The target was a winged helix DNA-binding protein from Streptomyces.

Target sequence: MQSTAGLSLSRAKVLQALAARGALHQAQLADALGQAQRSVTQIVEGLQRAGLVTRTGDTEDRRRKTVSLTDKGRTTLAMAEQAGTHALRQLFGSLDPQQTASMEALLARLGTTLAR

Starting minibinder sequence: MSKLQELVEELSKAEPGSPDAIMKKVLNDASAMILGGISVEEAKEAAYAYVKENAKSEEQYKEWAEAVDDTFDEMKKIFSSQ

In silico complex, binder last:
Amino acid sequence: MQSTAGLSLSRAKVLQALAARGALHQAQLADALGQAQRSVTQIVEGLQRAGLVTRTGDTEDRRRKTVSLTDKGRTTLAMAEQAGTHALRQLFGSLDPQQTASMEALLARLGTTLAR
Amino acid sequence: MSKLQELVEELSKAEPGSPDAIMKKVLNDASAMILGGISVEEAKEAAYAYVKENAKSEEQYKEWAEAVDDTFDEMKKIFSSQ
Repeated sequence: MQSTAGLSLSRAKVLQALAARGALHQAQLADALGQAQRSVTQIVEGLQRAGLVTRTGDTEDRRRKTVSLTDKGRTTLAMAEQAGTHALRQLFGSLDPQQTASMEALLARLGTTLAR
Repeated sequence: MSKLQELVEELSKAEPGSPDAIMKKVLNDASAMILGGISVEEAKEAAYAYVKENAKSEEQYKEWAEAVDDTFDEMKKIFSSQ
């Protein structure tokens, strides 16, 4: 499993969803991630044990408890995004002019294609 | 600053859910993997998985996968033989 700044891909997706949308119920997280609710529950429990999220609410239904980022969760996500951005700059900052021109064309097309 | 550097800087600013968010994730993860010593081919496989999760149809996935192929084939030429 690929890790970005100490985060698994699944954990990073949960933190990113919470950062983008604010606090969410676990069912909303499962829908947003396209994953089974049981899988999301396990991810959220792991994140909670790591201090990256909290679950709040009076309901006994774990799917209806609200999941939100802690300060540690926000910092960890920011560090992971900074690490990815740093890697991107480092990798593409080392190209010669011909390599730069070819990657410019390809990345422009990739961006247009993926942005639909 | 080159147009590539401008694109990379604009991409670094992309917000979650923005038009560039998928591209940002693809390239950030691939770059981190490659600099961490993971092959470009393995990074490409992770990119396929990510775009498949986000594509709305098989037709869109095929279009997205072709663009990923083209980009990562060039990255393989540049970074794997260096």

All structures and binding outcomes were computed by a model, not measured.

## Step 1: G37E

Gly37, in a binder loop, had no stable contact with the target. With G37E, computed binding was essentially unchanged, and the starting design remained the running best. Glu37 only grazed target Met1 and Thr4, probably too little to matter.

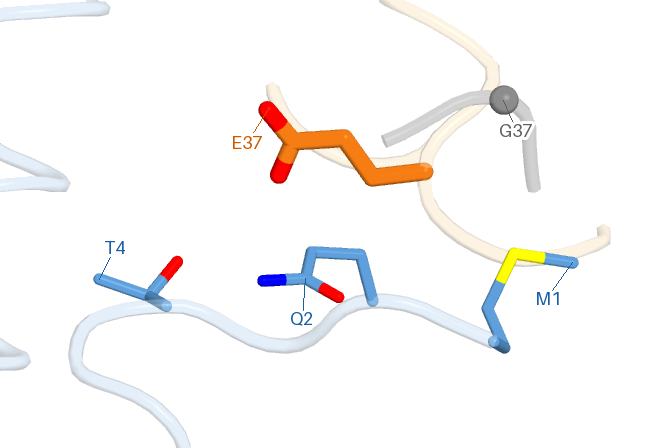
G37E near target Met1, Gln2 and Thr4, with the old binder overlaid on the new pose, the old side chain gray, the new one orange and target residues blue. Each close-up shows one of several predicted models, with close polar atoms joined by dashes; only those that persist from model to model count as bonds in the text.

## Step 2: P16G/M23Y/V51L

Binder Met23, in helix 2, lay against target Leu107, Leu110 and Gly111, while loop residue Pro16 brushed target Ala20 and Val51 in helix 3 brushed target Leu114. The variant ranked worse and was dropped. Tyr23 hydrogen-bonded to the Leu107 backbone and contacted Leu110, Gly111 and Leu114, but Gly16 and Leu51 made no lasting contact. A rigid ring may have fitted less well than methionine, or glycine may have loosened the loop.

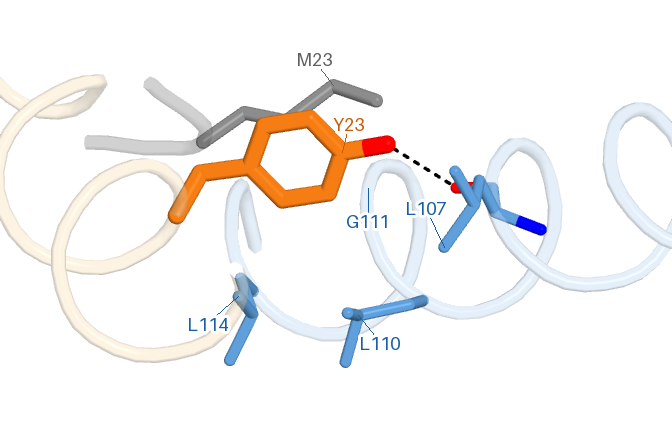
M23Y with target Leu107, Leu110, Gly111 and Leu114.

## Step 3: I38V

Ile38, in a binder loop, did not engage the target. Shortening it to valine was predicted to be harmless but brought no gain, so it was not kept. Val38 was also out of contact, which likely explained the indifference.

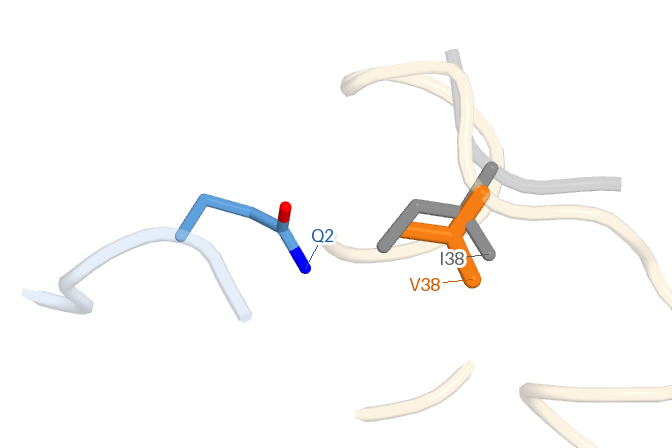
I38V near target Gln2.

## Step 4: N28L/D70S

Binder Asn28 in helix 2 rested on target Gly84, and Asp70 in helix 4 formed a salt bridge with target Arg109. Computed binding went down sharply, and the pair was rejected. No reliable bound arrangement emerged. Serine could not supply the charge for the salt bridge, and leucine may have sat poorly against the backbone exposed at Gly84, but neither effect was isolated.

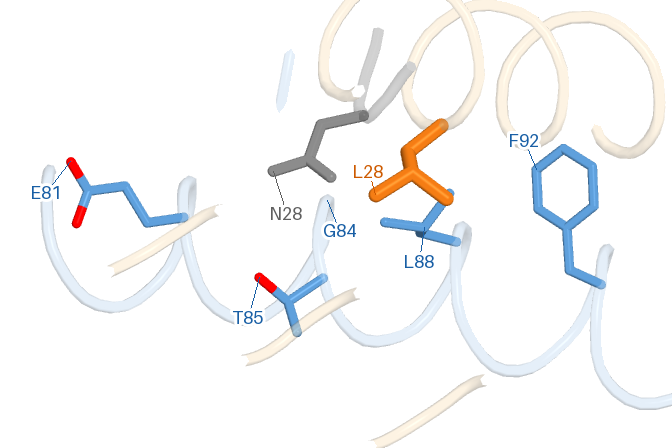
N28L overlaid on the earlier design's pose, with target Glu81, Gly84, Thr85 and Leu88.

## Step 5: P19W/W64F/I78L

In binder helix 4, Trp64 contacted target Thr113 and Leu114 and hydrogen-bonded to the Thr113 backbone, while Ile78 lay against target Gln99 and Met103. Pro19 in helix 2 lightly touched target Leu114 and Ala115. The variant underperformed badly in silico and was discarded. Its placement on the target was too uncertain to read contacts. Phenylalanine lacks tryptophan's hydrogen-bond donor, one plausible cost, although bulk at position 19 or altered branching at 78 could also have contributed.

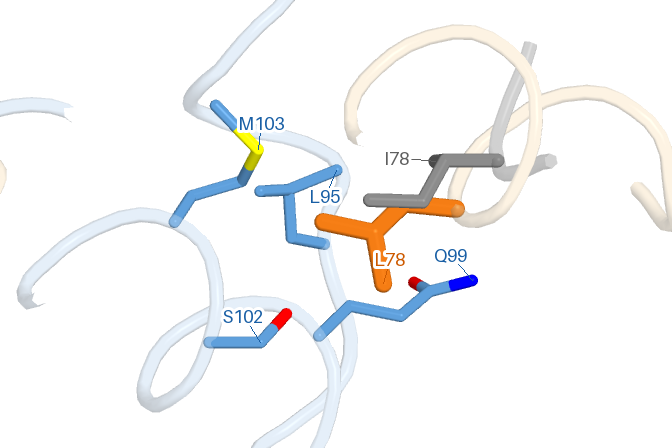
I78L overlaid on the earlier design's pose, with target Leu95, Gln99, Ser102 and Met103.

## Step 6: E45K

Glu45, in binder helix 3, had no persistent partner on the target. The charge reversal ranked about level with the running best and was not retained. Lys45 found no partner either, so charge here seemed unimportant in this pose.

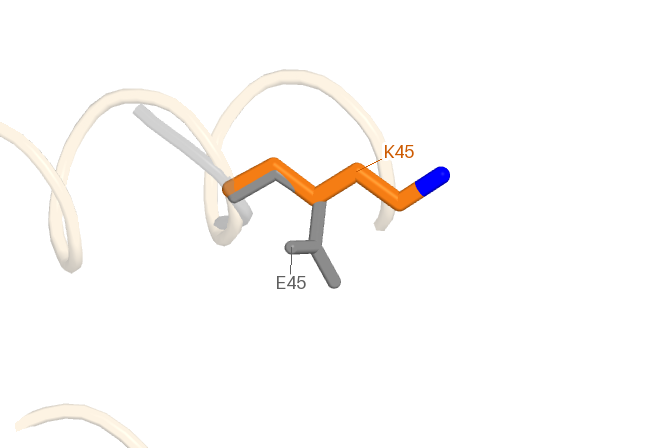
E45K, with no target residue close enough to be drawn.

## Step 7: V26I

Val26, in binder helix 2, made no regular contact with the target. V26I left computed binding about where it was, and the starting design stayed in place. Ile26 just reached target Leu110, and binder Pro19 settled onto target Leu114 and Ala115. Losses in helix 1, including binder Val8 against target Arg89, may have offset these small gains.

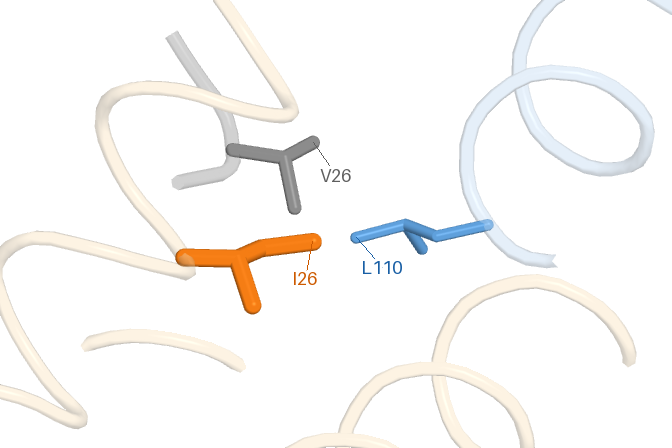
V26I with target Leu110.

## Step 8: K3F/L11R/A67F

In binder helix 1, Lys3 contacted target Glu104, partly through a backbone hydrogen bond, and Leu11 skimmed target Leu88. Ala67 in helix 4 sat against target Leu110 and Thr113. The swaps were predicted to be very harmful and were abandoned. The model could not settle on a complex. Phe67 may have overfilled a space suited to alanine, Arg11 put charge near a nonpolar patch, and Phe3 removed a positive charge beside Glu104; any of these could have been responsible.

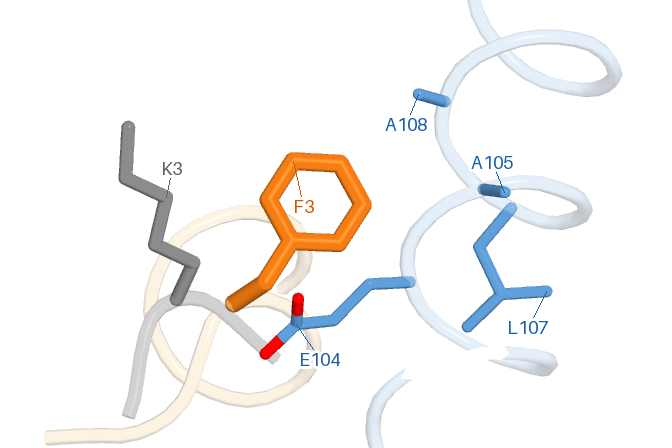
K3F overlaid on the earlier design's pose, with target Glu104, Ala105, Leu107 and Ala108.

## Step 9: S2Q/T71Y

Ser2, near the binder's N-terminus, grazed target Thr100 and Glu104, and Thr71 in helix 4 lay against target Leu110. The modelled interface deteriorated greatly, leaving the running best unchanged. Gln2 lost contact, whereas Tyr71 spread across target Leu106, Leu107 and Leu110. Binder Ser31 also lost target Leu88. The large ring may have disturbed the fit of the helices despite its wider reach, though its effect was not separated from that of S2Q.

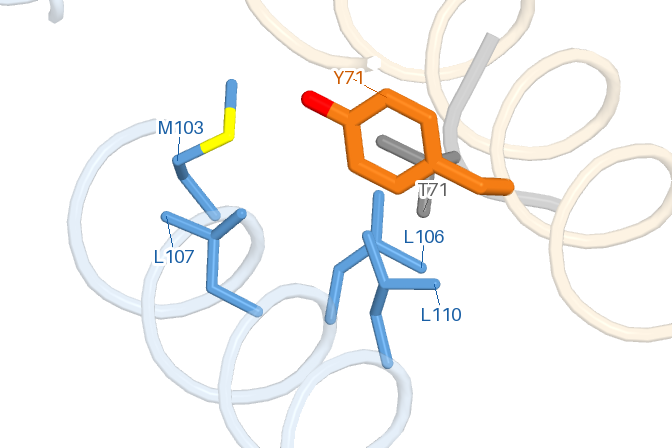
T71Y with target Met103, Leu106, Leu107 and Leu110.

## Step 10: M33Q/Q60E/D70E

Binder Met33 in helix 2 contacted target Gln2. In helix 4, Gln60 brushed target Arg116 and Asp70 paired with target Arg109. This combination ranked far worse and was set aside. Glu70 kept the salt bridge, but Gln33 and Glu60 had no stable contacts, and binder Glu63 lost both target Thr113 and its salt bridge to Arg116. The added negative charge near Glu63 may have unsettled that end of the interface.

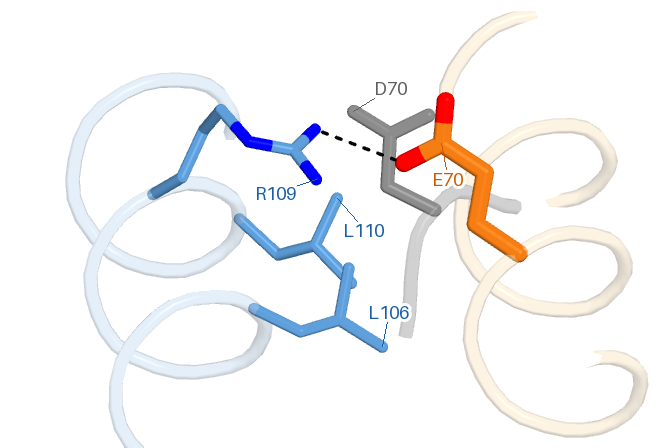
D70E with target Leu106, Arg109 and Leu110.

## Step 11: L4I/Q60E/M75L

Binder Leu4 in helix 1 nestled among target Phe92, Thr100, Met103 and Glu104, with a backbone hydrogen bond to Glu104. From helix 4, Met75 also met Phe92 and Met103, and Gln60 grazed target Arg116. Computed binding fell steeply, and none of the swaps was kept. No dependable pose was obtained. The Phe92/Met103 patch may be sensitive to side-chain shape, but Q60E, shared with step 10, was an equally open explanation.

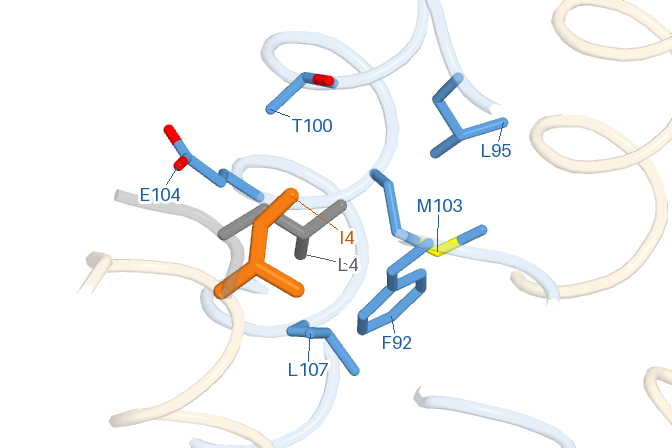
L4I with target Phe92, Leu95, Thr100, Met103, Glu104 and Leu107.

## Step 12: V26I/G37E/E53M

Binder Val26 and Gly37 lacked stable target contacts, while Glu53 in helix 3 formed a salt bridge with target Lys13. The variant outperformed the starting design in silico and became the running best, carrying all three swaps forward. Met53 lay against target Ala17 and Arg21, Ile26 lightly touched target Leu110 and Leu114, and Glu37 grazed target Met1 and Gln2. Binder Lys25 gained a hydrogen bond to target Gln16. V26I and G37E had each been neutral alone, which pointed to nonpolar packing by Met53, although a joint effect remained possible.

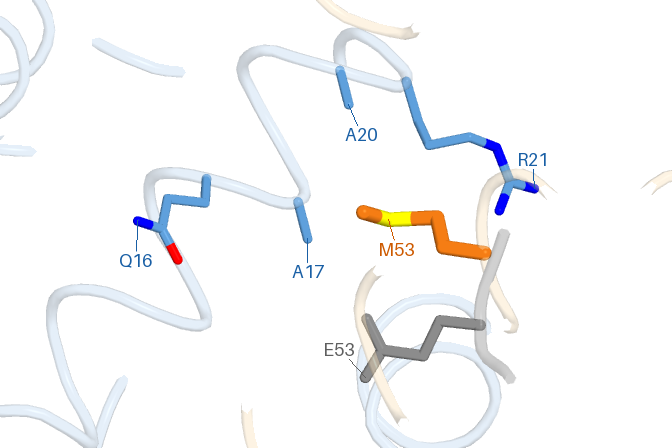
E53M with target Gln16, Ala17, Ala20 and Arg21, the old binder overlaid on the new pose.

## Step 13: M53A

Binder Met53 rested on target Ala17 and Arg21. Trimming it to alanine was predicted to be harmful, so methionine stayed. Ala53 no longer held any target contact. This single swap supported the inference that the position benefited from a side chain long enough to cover Ala17 and the aliphatic part of Arg21.

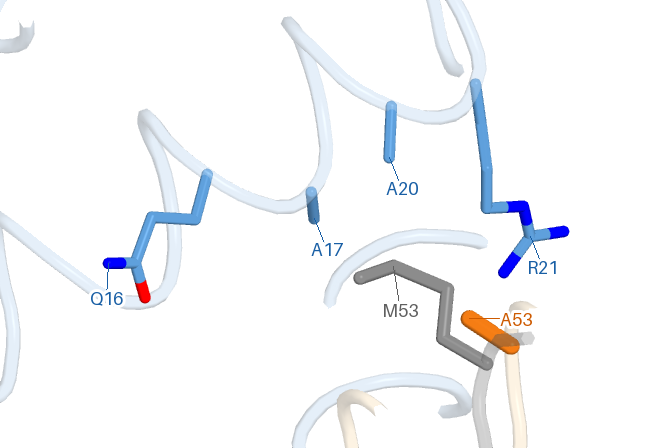
M53A with target Gln16, Ala17, Ala20 and Arg21.

## Step 14: E45K/Y50T

In binder helix 3, Glu45 now grazed target Lys13, and Tyr50 skimmed target Gln16 and Ala20. The modelled interface improved, and both swaps entered the running best. Thr50 hydrogen-bonded to Lys13, and Lys45 contacted target Gln35. Binder Lys24 traded a salt bridge with target Glu81 for a hydrogen bond to target Thr85. A small hydroxyl side chain may have let helix 3 sit closer. E45K had been neutral in step 6, but in a different setting, so the credit could not be divided.

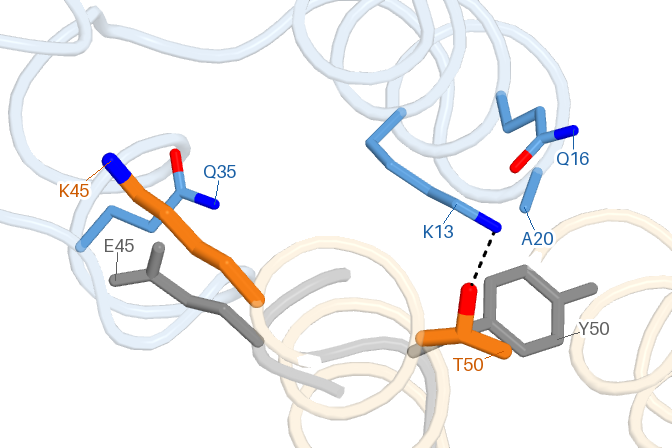
Y50T and E45K with target Lys13, Gln16, Ala20 and Gln35.

## Step 15: I38V

Binder loop residue Ile38 had by now come to rest on target Leu9. With I38V, computed binding went up, and the variant became the running best. Val38 kept the Leu9 contact, while binder Asp29 lost its own. The contacts did not explain the gain. The smaller side chain may have fitted better once the loop met Leu9, consistent with its lack of effect in step 3, when it was out of contact.

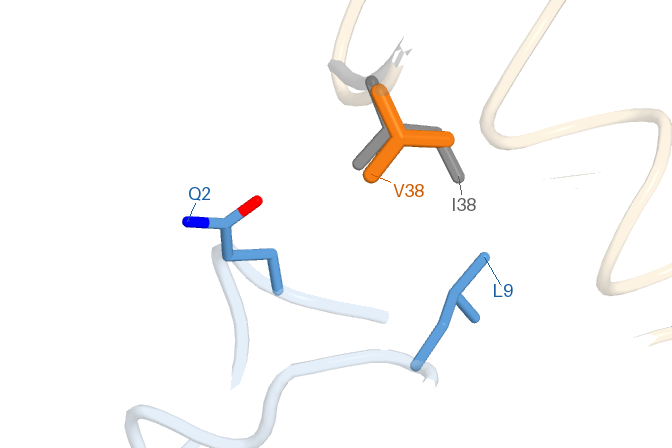
I38V with target Gln2 and Leu9.

## Step 16: L35Y/E74D

Binder Leu35 in helix 2 lay against target Leu91, and Glu74 in helix 4 against target Leu106. The pair ranked about the same as the running best and was not adopted. Tyr35 contacted target Ala87 and Leu91 and hydrogen-bonded to their backbones, while Asp74 kept Leu106 and added a salt bridge to target Arg109. These polar bonds may have done little more than replace bonds to water.

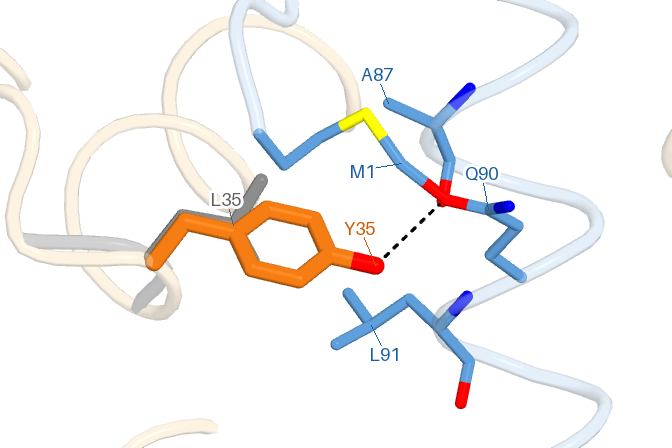
L35Y with target Met1, Ala87, Gln90 and Leu91.

## Step 17: S12Q/E37T/A46N

Binder Ser12 in helix 1 hydrogen-bonded to target Thr85, loop residue Glu37 brushed target Ser3, and Ala46 in helix 3 sat against target Leu9 and Lys13. The variant underperformed in silico and was rejected. Gln12 and Asn46 kept those partners, but Thr37 made no stable contact. Binder Gln5 lost its packing against target Arg89, as did binder Lys24 against Thr85. The larger side chains at 12 and 46 may have crowded close-fitting sites.

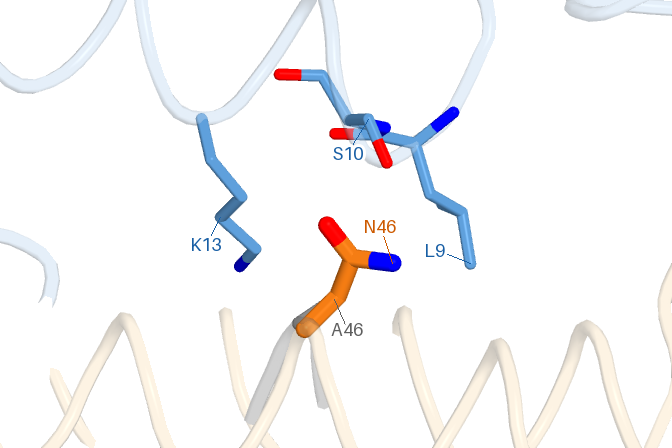
A46N with target Leu9, Ser10 and Lys13.

## Final design

The best design overall came from step 15 and carried V26I/G37E/I38V/E45K/Y50T/E53M. It ranked far better than the starting design, and its interface was predicted with confidence.

Final sequence: MSKLQELVEELSKAEPGSPDAIMKKILNDASAMILGEVSVEEAKKAAYATVKMNAKSEEQYKEWAEAVDDTFDEMKKIFSSQ

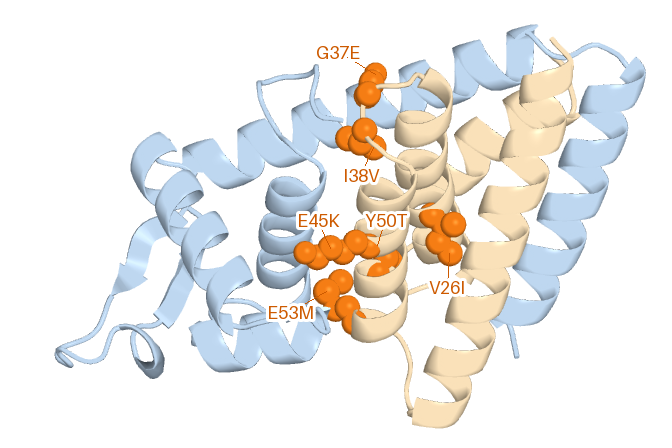
The final complex, with the target pale blue, the binder pale orange and side chains that differ from the start shown as orange spheres.

## What the target wants from a binder

The predictions favored preserving a nonpolar core against the target's C-terminal helices. Binder Leu4, Val8, Met75, Ile78 and Phe79 covered the patch around target Phe92 and Met103, and Ile34 and Leu35 met target Leu91. Binder Leu7, Met23, Ile26, Leu27 and Trp64 lined target Leu107, Leu110 and Leu114. Acidic side chains at binder positions 9, 63 and 70 paired with target Arg89, Arg116 and Arg109, respectively.

The predicted gains came with a second contact area, between binder helix 3 with its preceding loop and the target's N-terminal region. There the model favored a long nonpolar side chain at 53 against target Ala17 and Arg21, and a compact one at 38 against target Leu9. Thr50, a small hydrogen-bonding partner for target Lys13, was favored together with Lys45.

The predictions disfavored alanine at binder position 53. They also disfavored variants with new aromatic bulk at 19, 23, 67 or 71, altered branching at 4, 75 or 78, replacement of Trp64 or Asp70, glutamate at 60, or larger residues at 12 and 46, although those swaps were only tested in combinations. Extra contacts alone did not ensure better computed binding.